Client: How does a binder grip a site where greasy helical side chains sit among charges of both signs? My target is an HTH marR-type domain-containing protein from Hyphomicrobiales.

The target sequence is: MVRREDTESDRVGDLAAGDFELFRHLPHLLRRAHFEAEALFPLVYGEEVTSRQLALLTAVGQRPGLSQSAVAQQIGIDLNTCSDLVARLVAKKLLRRERSQIDGRTYALHLAPKGGRAFEEGIEKAAAYRESVSRRLTPAEHERLVVLLRRLLGLESSKL

The starting nanobody, numbered sequentially along its chain, is: QVQLVESGGGLVQAGGSLRLSCAASGYLFGILIMGWFRQAPGKEREGVAAMDYDGDQTLYADSVKGRFTISRDKGKNTVYLQMDSLKPEDTATYYCAAMKISDDDEVKQHWGQGTQVTVSS

Consultant: It has to cover the nonpolar surface while accommodating the charges. Here the nanobody lies across the target's helical F35, A39, L40, P42 and L43. Around that patch, binder D105 forms a salt bridge with target R31, binder R45 with target E47, and binder D52 with target R135 and R136. All structures and outcomes here are model predictions, and experiments might disagree.

Client: Every swap is in the binder, and each variant is compared with the best design so far. In which direction does L59K, in CDR2, push predicted binding?

Consultant: Downward. L59 rests against the target's S132, whereas the lysine variant cannot be placed reliably. A positive charge may be unwelcome near the target's arginines, but that is an inference.

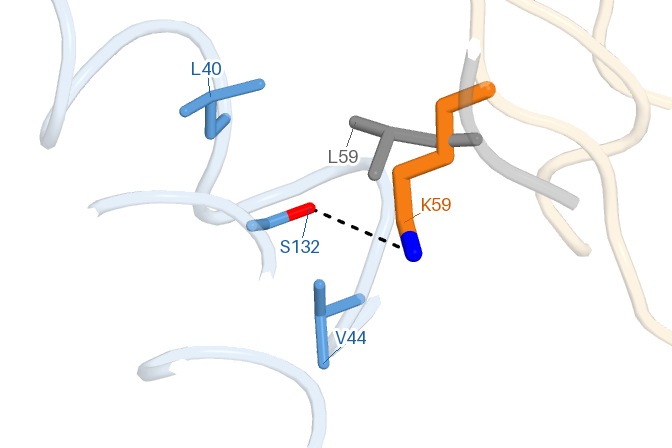
L59K near target L40, V44 and S132, with the old side chain gray, the new one orange and target residues blue. Throughout, dashed lines are the polar contacts of just the one model drawn; only those that persist from model to model count as bonds in the text.

Client: Describe the predicted binding consequence of L32F with D105Y.

Consultant: Decline. L32 in CDR1 touches target F35 and A39, while D105 in CDR3 pairs with R31 and leans on F35. The variant's pose is uncertain. Tyrosine cannot keep the salt bridge, and phenylalanine may crowd the helix, but their effects cannot be separated.

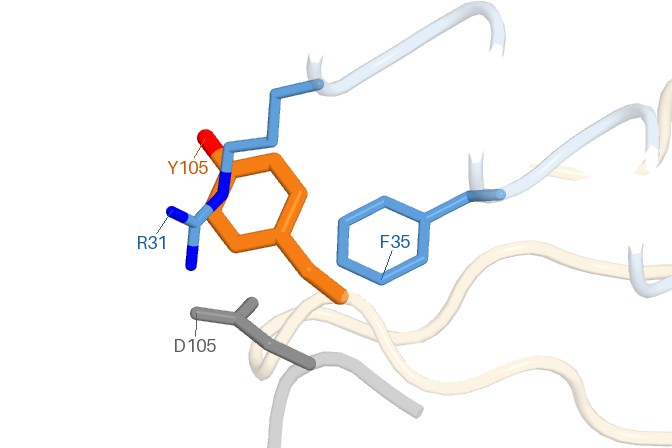
D105Y with target R31 and F35.

Client: Might the variant with D52E and Q57I, both in CDR2, be expected to bind more poorly?

Consultant: No; binding should be similar. The longer acid keeps the salt bridges to target R135 and R136. Isoleucine settles against those arginines, which glutamine only grazes, yet the pair brings no net benefit and is left behind.

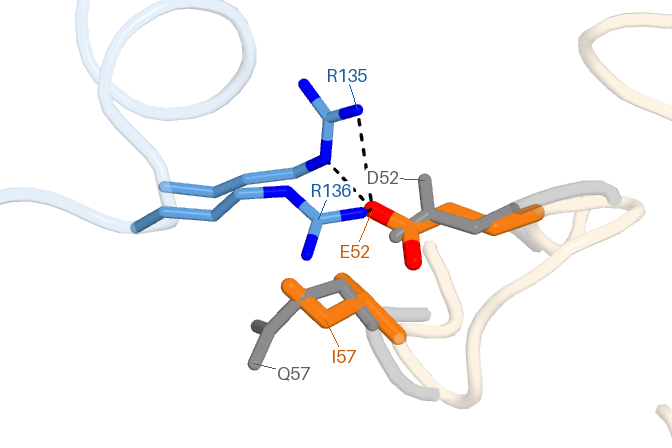
D52E and Q57I with target R135 and R136.

Client: Which way does Q109D, in CDR3, move predicted binding?

Consultant: Downward. Q109 lies against the target's P42, and with aspartate no dependable pose emerges. A short, charged side chain is plausibly a poor cover for proline's nonpolar ring, especially with the target's acidic E47 nearby.

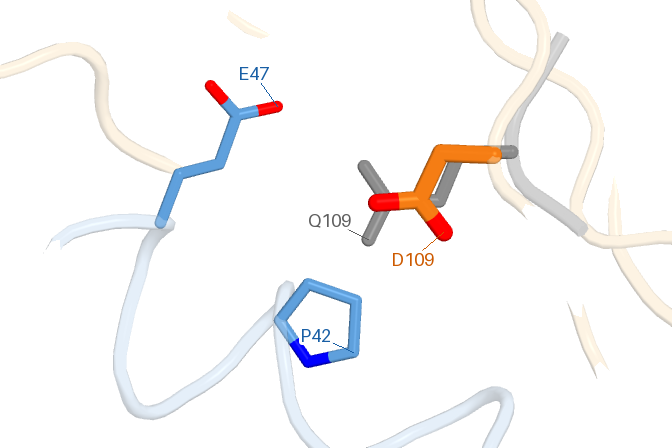
Q109D with target P42 and E47.

Client: What verdict describes the predicted effect of I33W, in CDR1?

Consultant: Decline. I33 meets the target's L40 in the nonpolar patch. Tryptophan is also hydrophobic but much bigger, so it may not fit. The variant's placement is too uncertain to confirm that.

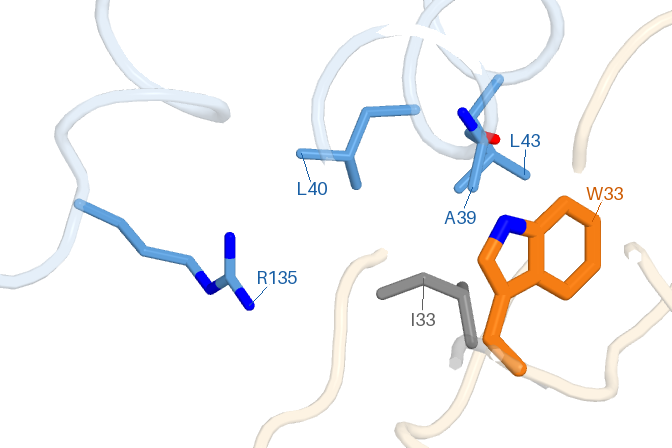
I33W with target A39, L40, L43 and R135.

Client: Should we expect poorer binding from L59F together with I101L?

Consultant: No; it should be about the same. Phenylalanine keeps leucine's contact with target S132 and also reaches L40 and R135. At CDR3 position 101, leucine sits on target F35 as isoleucine does. The wider contact yields no overall gain, so the starting design stays.

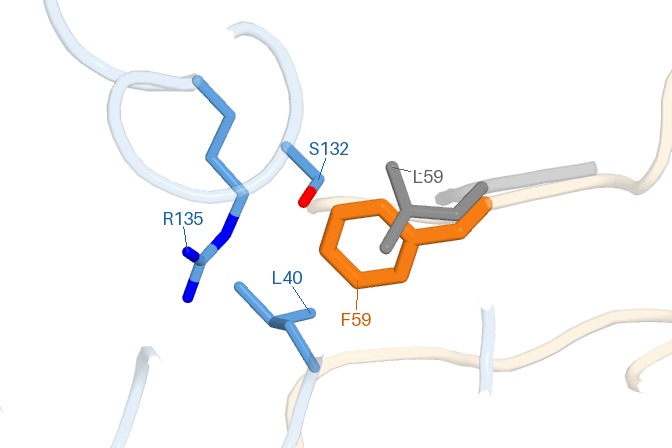
L59F with target L40, S132 and R135.

Client: In which direction does Q57Y push predicted binding?

Consultant: Upward. Where glutamine merely brushes target R135 and R136, tyrosine lies against R135. An aromatic face suits arginine's flat, positively charged end and its hydrocarbon stem, which may explain the gain. This variant becomes the best design so far.

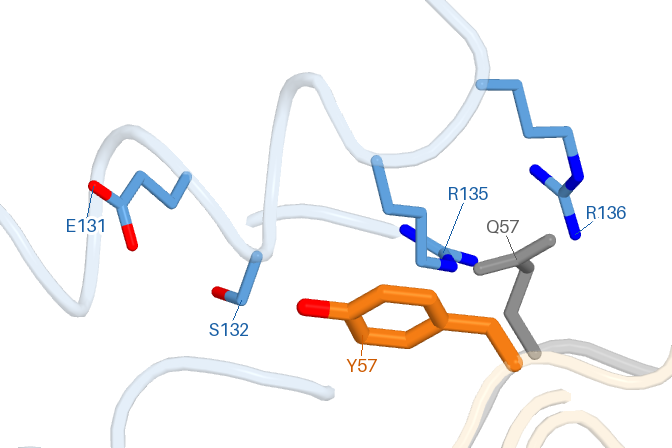
Q57Y with target E131, S132, R135 and R136.

Client: With Y57 carried forward, sum up the predicted consequence of D105V.

Consultant: Decline. Aspartate bridges to target R31 and rests on F35, while valine hardly reaches either. Since this swap comes alone, it suggests that the acid earns its place, and that a small hydrophobic group cannot substitute even beside a phenylalanine.

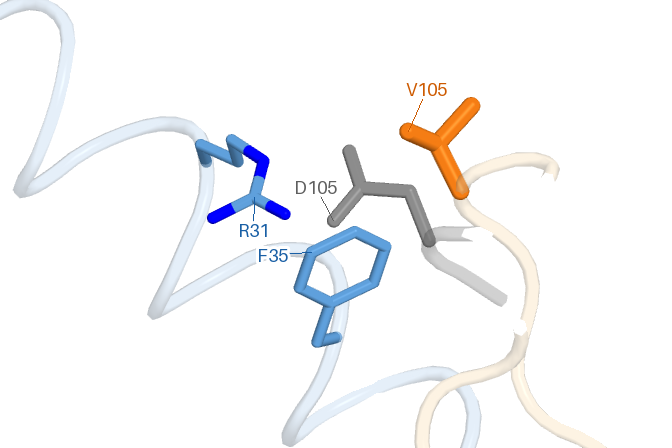
D105V with target R31 and F35.

Client: Might Y57H be expected to weaken binding?

Consultant: No; binding should be similar. Histidine keeps tyrosine's contact with target R135 and adds R136. A flat ring may be what matters here, more than tyrosine's hydroxyl. With nothing clearly gained, Y57 remains.

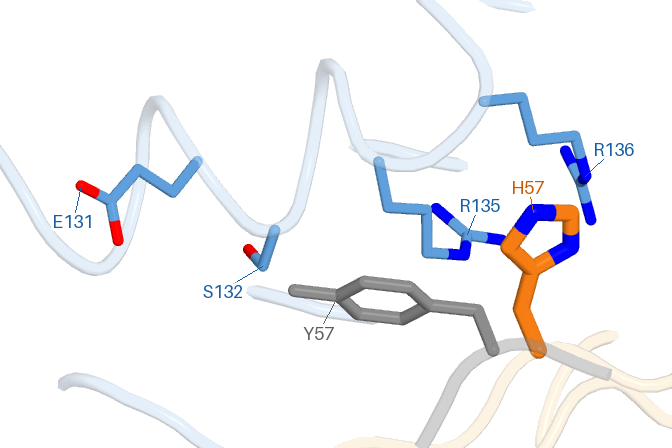
Y57H with target E131, S132, R135 and R136.

Client: Where does D105E combined with V107Y send predicted binding?

Consultant: Sharply downward. D105 holds the bridge to target R31, and V107, also in CDR3, nestles against F35, E38 and A39. The variant has no trustworthy pose. Glutamate keeps the charge but changes the reach, while tyrosine may overfill valine's space. Either or both could be responsible.

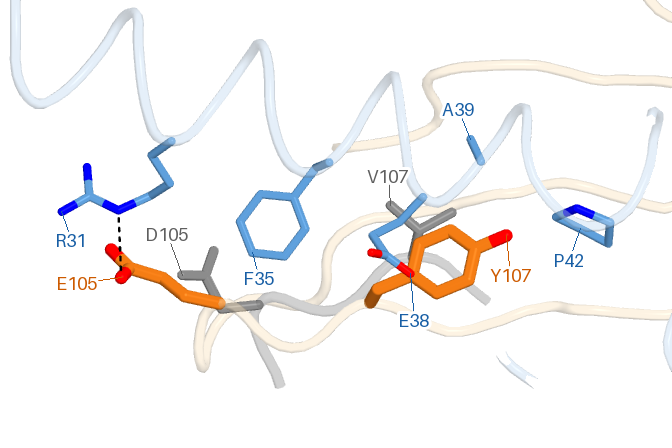
D105E and V107Y with target R31, F35, E38, A39 and P42.

Client: Give me a verdict on the predicted effect of L59H with Q109Y.

Consultant: Decline. L59 touches target S132 and Q109 touches P42, but how their replacements sit is unresolved. Histidine makes one position more polar and tyrosine makes the other bulkier, and this variant cannot tell us which matters.

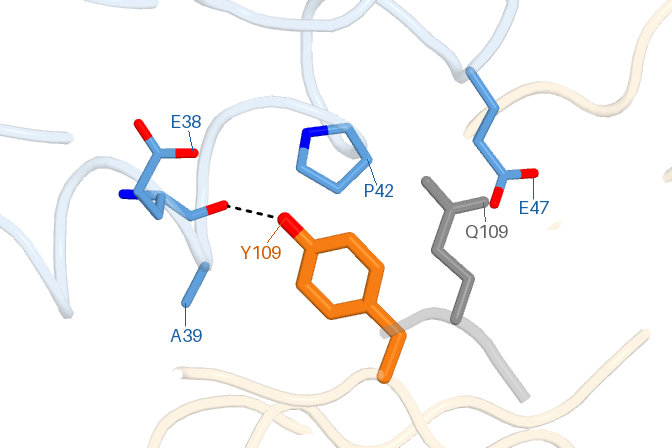
Q109Y with target E38, A39, P42 and E47.

Client: Would L59F alone, now alongside Y57, be expected to bind more poorly?

Consultant: No; little should change. This time phenylalanine leaves target S132 for L43, while binder Y57 picks up S132. The ring seems to be tolerated, but the rearrangement brings no advantage and is not kept.

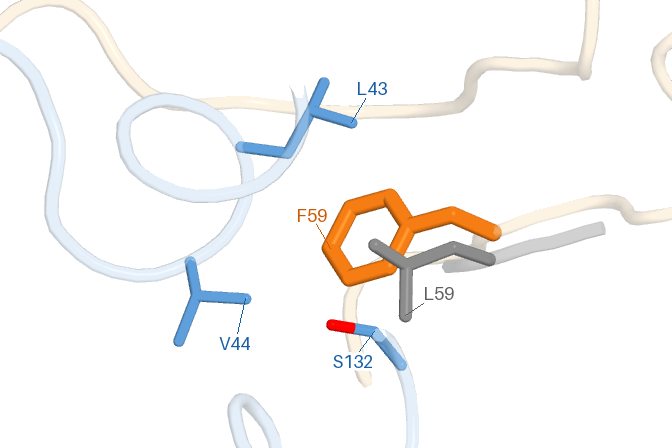
L59F with target L43, V44 and S132.

Client: In which direction does E106S, in CDR3, push predicted binding?

Consultant: Nowhere; it stays put. Glutamate and serine both only skim target F35, so this side chain probably contributes little. Binder Y57 again gains contact with target S132, without a detectable benefit. E106 stays.

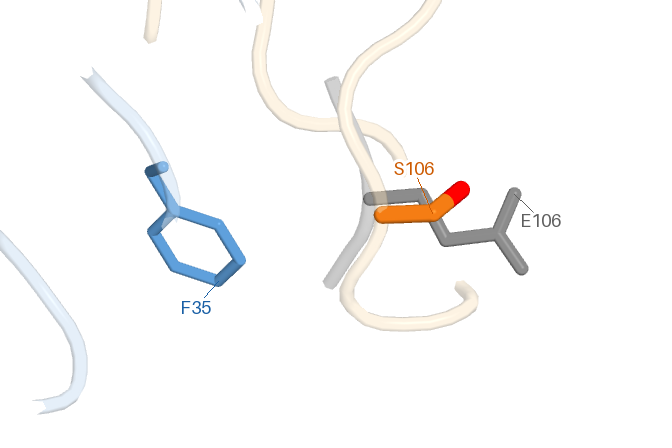
E106S with target F35.

Client: Describe the predicted consequence of D52E with L59W.

Consultant: Improvement. E52 preserves the bridges to target R135 and R136, although it comes close to the like charge of target E36. Tryptophan trades leucine's contact with S132 for one with L43, and binder Y57 gains L40 and S132. Fuller coverage of the nonpolar patch is a plausible reason, but neither swap appears alone, so the credit belongs to the pair. Both join Y57 in the best design so far.

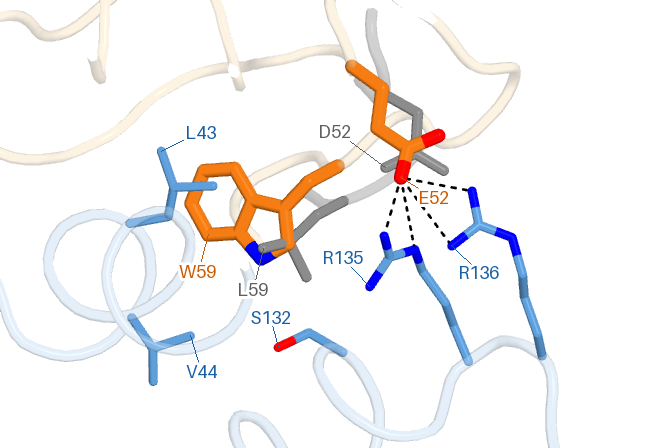
D52E and L59W with target L43, V44, S132, R135 and R136.

Client: Might Q109I, added to that, be expected to bind the target more poorly?

Consultant: No; it should bind better. Isoleucine touches target P42 as glutamine does, but offers hydrocarbon in place of a polar amide, likely a better match for proline. Binder M99 in CDR3 also shifts from target P42 to L43, and binder I33 gains L43 too. I109 is carried forward.

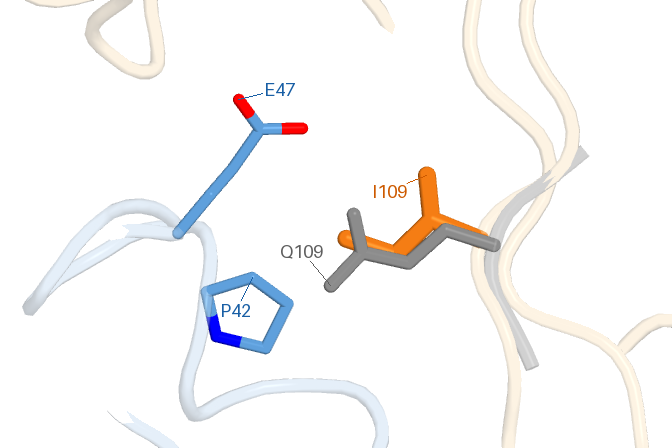
Q109I with target P42 and E47.

Client: And which way does I109W move predicted binding?

Consultant: Steeply downward. Tryptophan still touches target P42, but binder M99 returns to P42 and loses L43. The large ring may disturb the neighboring packing, though these contacts hardly explain so big a drop. Hydrophobicity alone seems insufficient here.

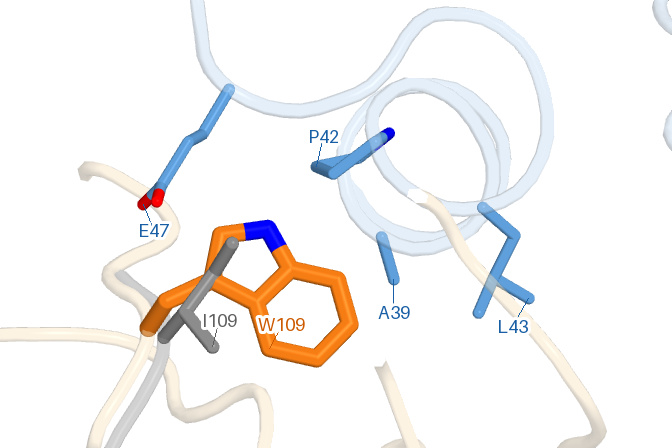
I109W with target A39, P42, L43 and E47.

Client: Which design comes out best overall?

Consultant: The one carrying D52E, Q57Y, L59W and Q109I. It is predicted to bind far better than the starting design, with moderate confidence in the modelled interface.

Its sequence is: QVQLVESGGGLVQAGGSLRLSCAASGYLFGILIMGWFRQAPGKEREGVAAMEYDGDYTWYADSVKGRFTISRDKGKNTVYLQMDSLKPEDTATYYCAAMKISDDDEVKIHWGQGTQVTVSS

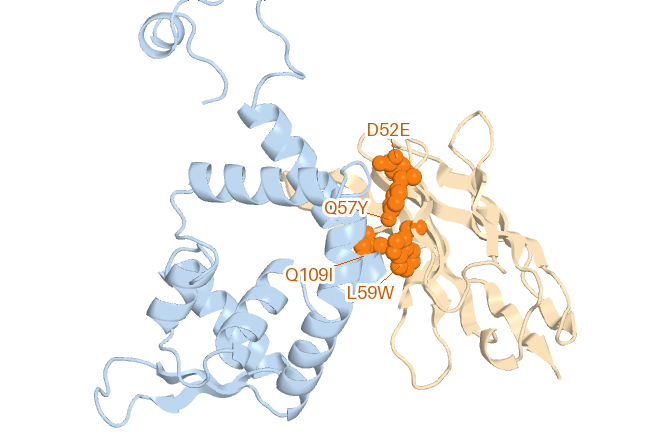
The whole final complex, with the target pale blue, the binder pale orange and side chains that differ from the start as orange spheres.

Client: So what does this target want from a binder?

Consultant: The predictions favor well-fitted hydrophobic side chains over the central helix. Binder L32, I101 and V107 cover target F35, while binder I33, F37, A50, W59 and M99 gather around L43. Against target P42, position 109 does best with a compact, branched hydrophobe such as isoleucine. Position 59 has room for an aromatic ring, with tryptophan favored in combination with E52.

At the edges, they favor complementary charge: an acid at binder 52 for target R135 and R136, aspartate at 105 for R31, and the unchanged framework R45 for E47. Position 57 suits tyrosine or histidine against target R135.

They argue against lysine at 59, aspartate at 109, valine at 105 and tryptophan at 33 or 109. Larger aromatics at 32 and 107 also look risky, though both appear only alongside a change to D105.